Substitutions in a minibinder against a SAV-6107-like HEPN domain protein

The target was a SAV-6107-like HEPN domain-containing protein from Corynebacterium.

Target sequence: MTSQVISATTKFNHTADVSRARHQKLLDSAVLLVEQAREQFRTGEDVRAFELAYMAGLRLAGARVALSPVERKRRKPSSAWGQLALVDAEAERWAQRFQQFSGIRRDIDLGQAVEVSQLQVISLIKLVSEFLAEVSSVALVARSAA

Starting binder sequence: LPEGLTPEEYRAAKSLYKRFVRKAFVEGIEAGLELGERDKRKLSPLAREVFEEWLEEYRRWARAQ

The two are predicted to dock like this:
């Protein structure tokens, strides 16, 4: 081990490595969840497909936040959409689009007799698939700039 | 809904529409349209009219996505 004097560059690189690892873990999870949502929809499990697609969206919000200054903020919203909305204007628009599905998710969580329409499920799967592509694209740009 | 549509006719149109939407999403729009064209012949004229209207609404929805 070197002396107690560790350069700010070394500490900064370690923090960036942790953020990239968290980002990749969340992104990988979202990829699997989107695949699972599509399969559940294919077999007629519409409520489960909705749940999986919504969860994928939450993972992607976390992945986007992980590579942003919001990740390191001491005071931030507890909700994933709230945190995503702080990243930049584009991320805020993504958060708003996903929040349109929050009422349906809440009704499912409360155990209400929810009949989620096929078009609502498809809309969410398409939205989260678009967001997956966006978050993947942002990661490539960030990696290139580093 | 058309006047005179029976509950049975409604259910048949709805069943085909649901199968169309699912197939179009899973396998692509052309596969869904092929299924729709094939099976709409089994619908009564009123049920077919309902299915065609829902199909057109689906297309408008899909373009807006």
């Amino acid at each position: 081990m070197t002396s107690q004097v560790i350069s700010a560059t070394t500490k900064f690189n370690h923090t960036a490595d942790v953020s990239r690892a968290r980002h990749q873990k969340l992104l990988d999870s979202a990829v699997l969840l989107v695949e699972q949502a599509r399969e559940q929809f294919r077999t007629g499990e519409d409520v489960r497909a909705f749940e999986l697609a919504y969860m994928a969206g939450l993972r992607l919000a976390g992945a986007r936040v992980a590579l942003s200054p919001v990740e390191r903020k001491r005071r931030k919203p507890s909700s994933a959409w709230g945190q995503l909305a702080l990243v930049d204007a584009e991320a805020e628009r993504w958060a708003q689009r996903f929040q349109q599905f929050s009422g349906i998710r809440r009704d499912i969580d409360l155990g209400q007799a929810v009949e989620v329409s096929q078009l609502q499920v498809i809309s969410l799967i398409k939205l989260v698939s678009e967001f997956l592509a966006e978050v993947s694209s942002v990661a490539l740009v960030a990696r290139s700039a580093a | 809904l058309p006047e005179g549509l029976t509950p049975e006719e409604y259910r048949a149109a709805k069943s085909l529409y649901k199968r169309f939407v699912r197939k179009a999403f899973v396998e692509g729009i052309e596969a869904g349209l092929e299924l729709g064209e094939r099976d709409k012949r089994k619908l009564s004229p009123l049920a077919r009219e309902v299915f065609e209207e829902w199909l057109e609404e689906y297309r408008r929805w899909a373009r807006a996505q």

All structures and changes in binding described here were predicted by computation, not observed in experiments.

The first design made F25A and I29V in the starting binder. Phe25, in helix 1, lay against the target's Phe41, Ile122, Ile125 and Lys126, while Ile29, in helix 2, had no lasting contact with the target. The pair was computed to be favorable and became the parent. Ala25 reached only Phe41 and Ile122, Val29 remained outside the interface, and the binder's Arg22 gained contact with the target's Gly44. A smaller side chain may have let helix 1 settle differently, although neither substitution was tested alone.

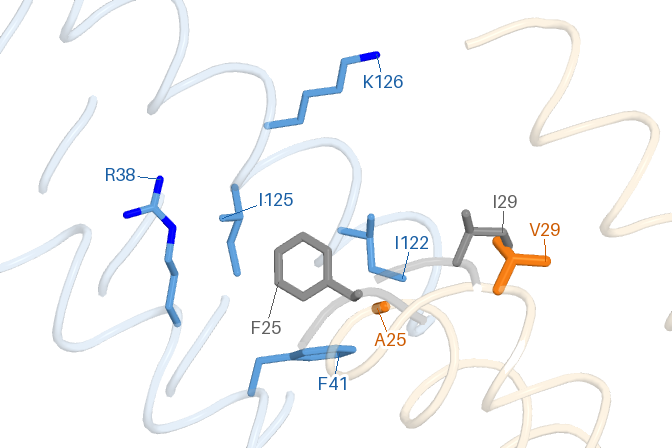
F25A and I29V, with old side chains in gray, new ones in orange and the target's Arg38, Phe41, Ile122, Ile125 and Lys126 in blue. Each close-up shows one of several predicted models, with close polar atoms joined by dashes; the description keeps to bonds found in a majority of the models.

K14L and K18R both altered helix 1. Lys14 formed a salt bridge with the target's Glu115, and Lys18 rested against the target's Gln118, with a backbone hydrogen bond between them. Together the substitutions were computed to be strongly unfavorable, and no reliable binding arrangement emerged. Leucine cannot form a salt bridge, and arginine keeps lysine's charge but has a broader tip, so either could have disturbed this polar region.

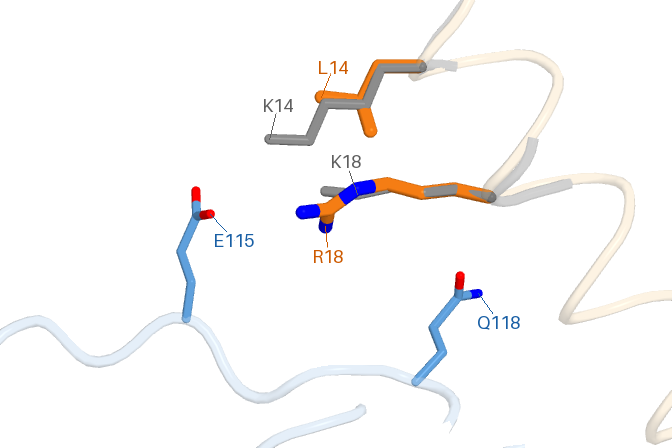
K18R and K14L overlaid on the parent's pose, near the target's Glu115 and Gln118.

V26E replaced a helix 1 valine that touched the target's Arg42. The change was computed to be highly unfavorable, leaving the binder's position uncertain. An acid beside an arginine might seem a natural match, but valine probably used the nonpolar part of that side chain, where a carboxylate would be costly to bury.

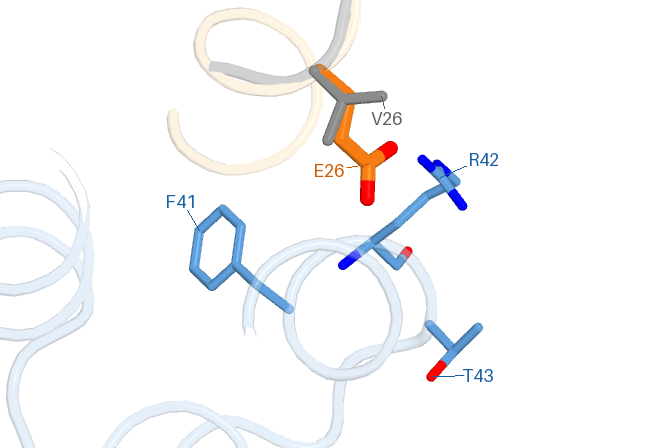
V26E overlaid on the parent's pose, near the target's Phe41, Arg42 and Thr43.

The next design combined V21R, R22N, V26W and W61T. In helix 1, Val21 met the target's Gln118 and Leu119, Arg22 touched Gly44 and formed a salt bridge with Asp46, and Val26 met Arg42. Trp61, in helix 3, covered the target's Leu119 and Ile122. This combination was computed to be very unfavorable and gave no dependable complex. It removed a bridging charge and a large ring while enlarging both valines, so several causes were plausible.

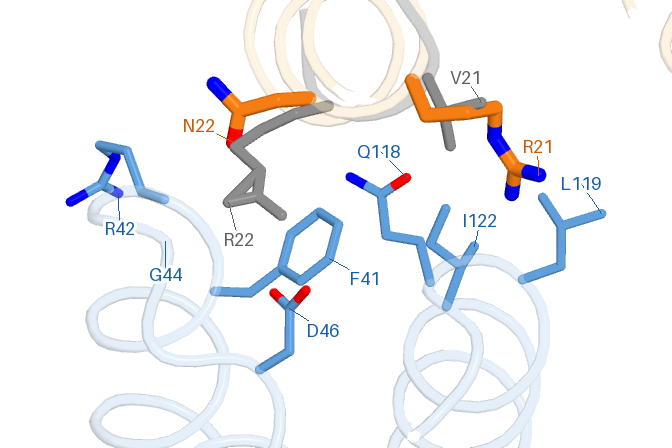
V21R and R22N overlaid on the parent's pose, near target residues including Asp46, Gln118 and Leu119.

F20M and W54F changed residues in helices 1 and 3, neither of which made persistent contact with the target. The result was computed to be strongly unfavorable, and the binder could not be placed with confidence. Interface contacts did not explain this. One possibility was that the changes disturbed the packing between the binder's own helices.

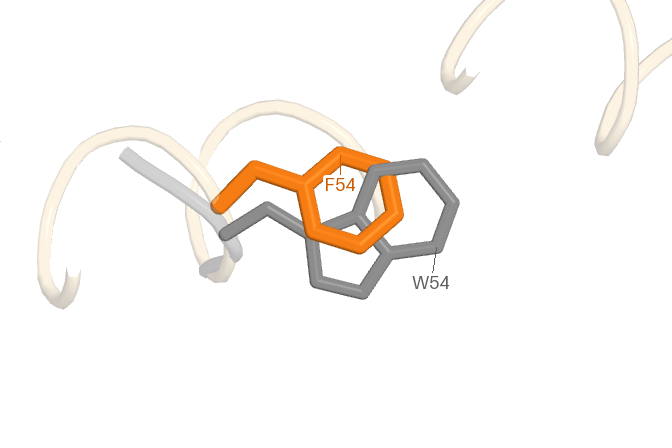
W54F overlaid on the parent's pose, with no target residue close enough to be drawn.

V21A shortened the side chain that sat against the target's Gln118 and Leu119. On its own, it was computed to be highly unfavorable, with no convincing bound structure. Alanine lacks valine's methyl branches and probably left unfilled a space that valine had fitted closely.

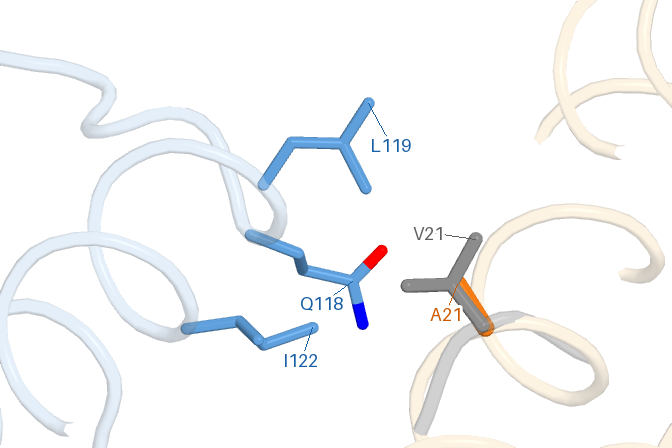
V21A overlaid on the parent's pose, near the target's Gln118, Leu119 and Ile122.

R22H changed the arginine that touched the target's Gly44 and paired with Asp46. The substitution was computed to be very unfavorable, and the binding mode became uncertain. Histidine is shorter and mostly uncharged at neutral pH, so it probably offered neither the reach nor the charge for that salt bridge.

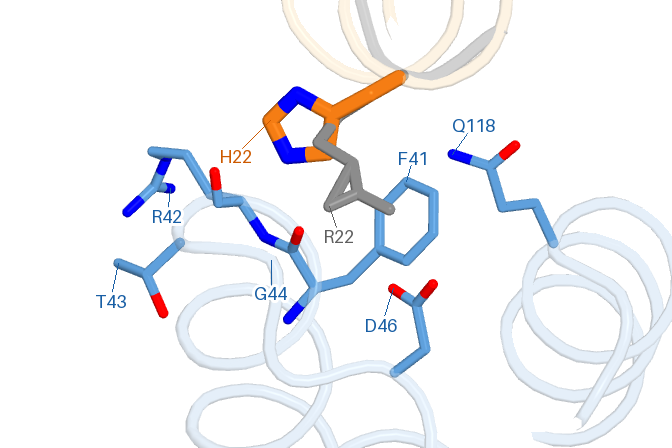
R22H overlaid on the parent's pose, near target residues including Phe41, Gly44 and Asp46.

V21L put a longer hydrophobic side chain in place of the valine beside the target's Gln118 and Leu119. This was computed to be strongly unfavorable, yielding no trustworthy complex. Leucine branches farther from the backbone and may have crowded the site. Taken with V21A, the result suggested that size and shape mattered here, and that hydrophobicity alone was insufficient.

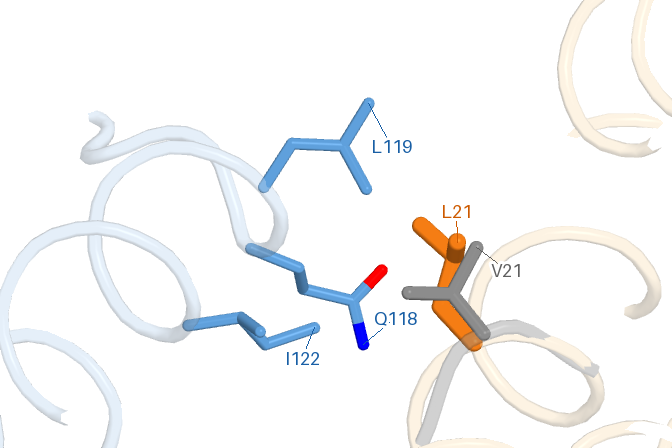
V21L overlaid on the parent's pose, near the target's Gln118, Leu119 and Ile122.

V26D placed a short acid at the binder position that touched the target's Arg42. It was computed to be highly unfavorable, with no well-defined placement of the binder. Both acids had now fared poorly despite the neighboring positive charge, supporting the inference that this contact relied on nonpolar packing. Aspartate's weak tendency to form helices may have added to the cost.

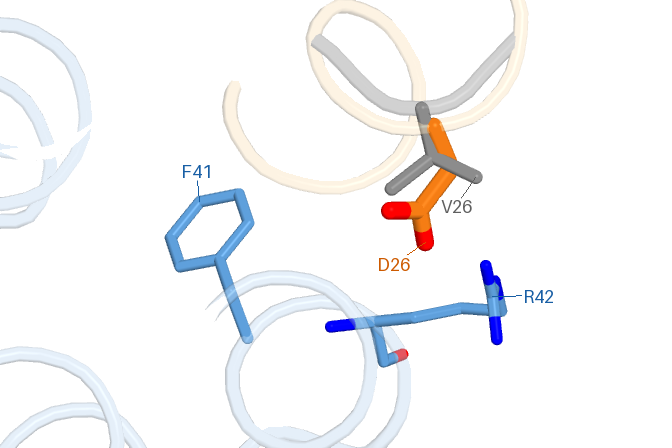
V26D overlaid on the parent's pose, near the target's Phe41 and Arg42.

K18E, V21I, R22Q and V26L were made together along helix 1. On the target, Lys18 had contacted Gln118, Val21 had met Gln118 and Leu119, Arg22 had reached Gly44 and Asp46, and Val26 had touched Arg42. The set was computed to be very unfavorable and produced no reliable complex. Reversing one positive charge and removing another probably suited the target's nearby Glu115 and Asp46 poorly, but the effects of the larger hydrophobic residues could not be separated out.

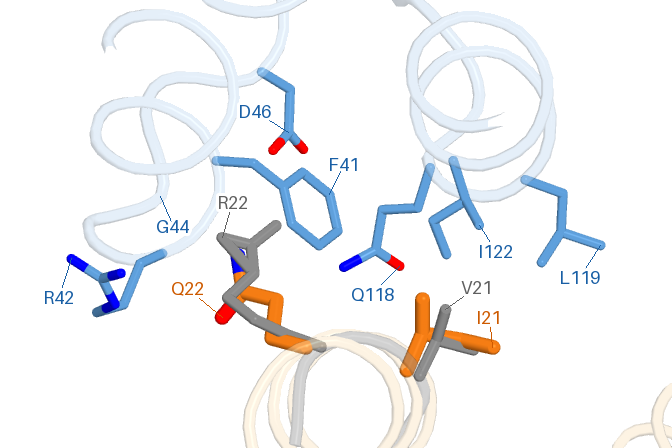
R22Q and V21I overlaid on the parent's pose, near target residues including Asp46, Gln118 and Leu119.

Another design paired K18E with V21S, changing the lysine beside the target's Gln118 and the valine against Gln118 and Leu119. The pair was computed to be strongly unfavorable, and no bound arrangement was credible. Serine is small and polar, so it may have left a gap as alanine presumably had, while glutamate may have been repelled by the target's Glu115.

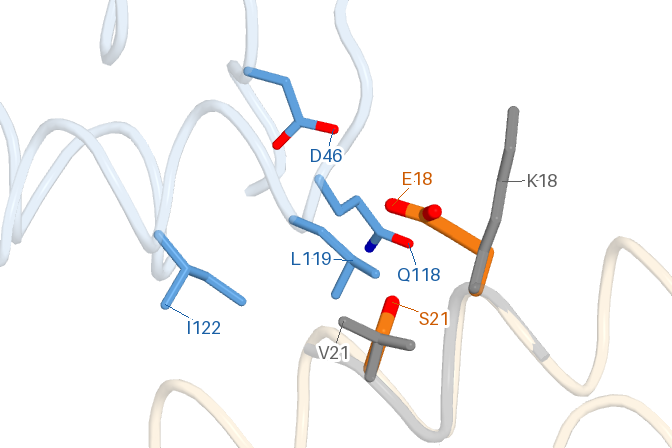
V21S and K18E overlaid on the parent's pose, near the target's Asp46, Gln118, Leu119 and Ile122.

Y58W enlarged the helix 3 ring that lay against the target's Leu119. This substitution was computed to be favorable and was carried forward in the new parent. Trp58 only grazed Leu119, so its direct contact did not explain the gain. The larger ring may instead have adjusted how the binder's helices sat together.

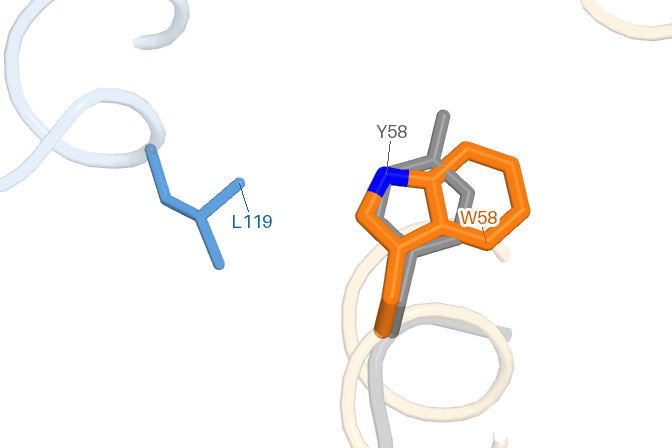
Y58W beside the target's Leu119.

K14H, Y17F, R22T and W58N came next. In this parent, Lys14 lightly brushed the target's Glu115, and Tyr17 and Trp58 did the same with Leu119. Arg22 touched the target's Phe41 and Gly44, hydrogen-bonded to the Phe41 backbone and paired with Asp46. The design was computed to be highly unfavorable, with its docking left unresolved. Losing Arg22 was a likely contributor, given R22H, although the other substitutions could also have mattered.

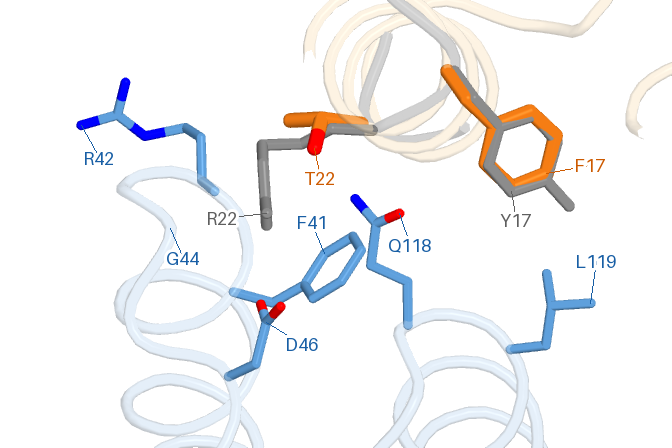
R22T and Y17F overlaid on the parent's pose, near target residues including Phe41, Asp46 and Leu119.

The following design made F20M, A25Y, W58Y and A62L. Ala25 touched the target's Phe41 and Ile122, and Trp58 grazed Leu119, while Phe20 and Ala62, the latter in helix 3, had no regular target contact. The combination was computed to be favorable and became the parent. Tyr25 met Phe41 and Ile122 and also reached Arg42, the restored Tyr58 sat against Leu119, and Met20 and Leu62 stayed off the interface. The binder's Arg22 and Val26 lost their packing with the target's Phe41, and its Gln65 lost a hydrogen bond to Ser123.

Tyrosine can cover nonpolar surface while leaving its hydroxyl exposed, which may have suited position 25, but no substitution could be credited individually. The presence of F20M also suggested that W54F had caused the earlier setback, though the background differed.

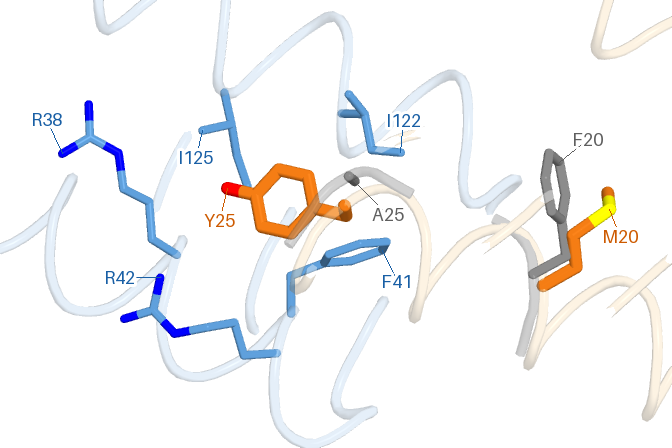
A25Y and F20M, with the target's Arg38, Phe41, Arg42, Ile122 and Ile125.

Y25E and W61Q replaced aromatic residues with polar ones. Tyr25 lay against the target's Phe41, Arg42 and Ile122, and Trp61 against Leu119 and Ile122. Together they were computed to be very unfavorable, and the binder had no dependable position. Both probably matched this largely hydrophobic surface poorly. Since alanine had been accepted at position 25, any harm there more likely came from charge than from lost bulk.

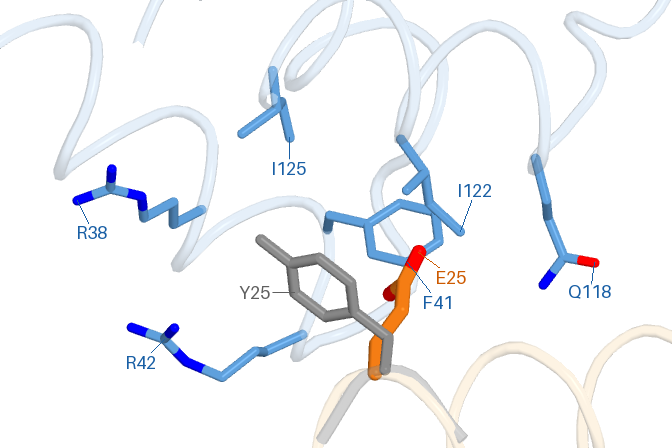
Y25E overlaid on the parent's pose, near target residues including Phe41, Arg42 and Ile122.

Y17I, V21T, R22D and W61L were then combined. Tyr17 skimmed the target's Gln118 and Leu119, Val21 met Gln118, Arg22 engaged Phe41, Gly44 and Asp46, and Trp61 covered Leu119 and Ile122. These changes were computed to be strongly unfavorable, giving no convincing complex. Aspartate at position 22 would be expected to repel the target's Asp46, though the other replacements may have shared the cost.

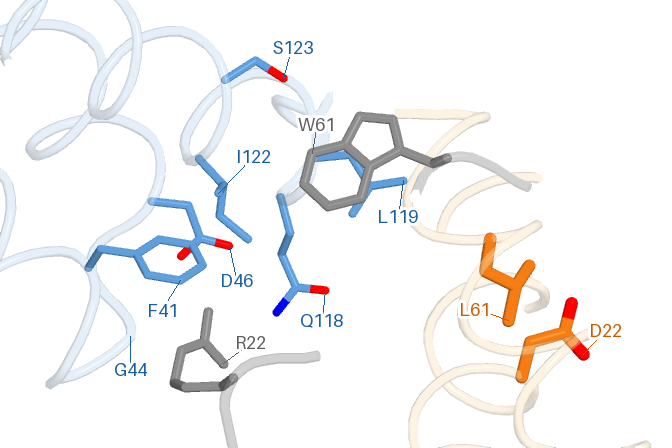
R22D and W61L overlaid on the parent's pose, near target residues including Asp46, Leu119 and Ile122.

Y17I was also paired with Q65R, at the binder's C-terminus. Tyr17 made only glancing contact with the target's Gln118 and Leu119, as did Gln65 with Lys126. The pair was computed to be highly unfavorable, and no reliable placement resulted. Such light contacts explained little. Arginine may have been repelled by the target's Lys126, or the Tyr17 ring may have supported the binder's fold.

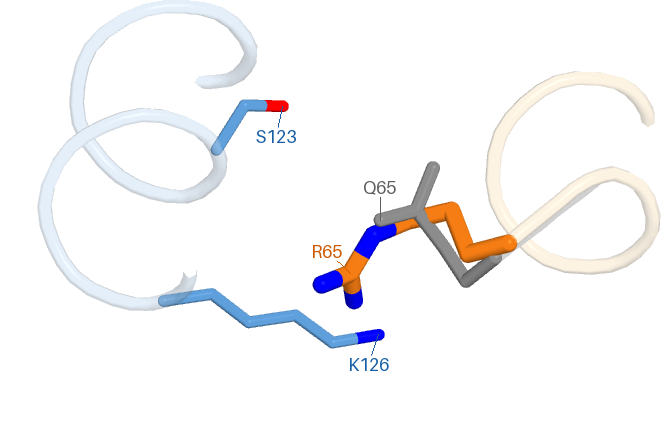
Q65R overlaid on the parent's pose, near the target's Ser123 and Lys126.

The best design overall was therefore the last parent, which differed from the start by F20M, F25Y, I29V and A62L. It was computed to be far more favorable than the starting binder, with a confidently predicted interface.

Final binder sequence: LPEGLTPEEYRAAKSLYKRMVRKAYVEGVEAGLELGERDKRKLSPLAREVFEEWLEEYRRWLRAQ

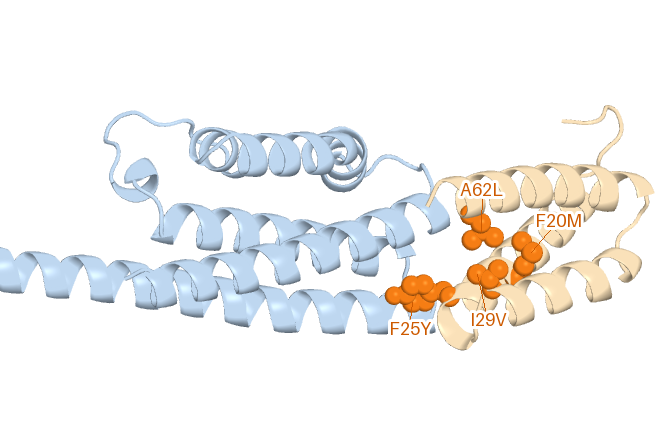
The whole final complex, with the target in pale blue, the binder in pale orange and side chains that differ from the start as orange spheres.

For this target, the predictions favored a helix 1 that combined positive charges with closely fitted nonpolar side chains. The binder's Arg22 paired with the target's Asp46 and hydrogen-bonded to the Phe41 backbone, while Lys14 and Lys18 paired with Glu115. Valine was preferred at binder position 21, against the target's Gln118, and at position 26, against Arg42. Binder position 25 accepted alanine or tyrosine over the target's Phe41 and Ile122. In helix 3, the favored designs kept an aromatic residue at position 58 and Trp61 over the target's Leu119 and Ile122.

The predictions argued against replacing the binder's Arg22, shrinking or enlarging Val21, and putting an acid at position 26. Less certainly, because they were tested only in combination, they also discouraged acids at binder positions 18 and 25 and the loss of Lys14, Tyr17, Trp54 or Trp61.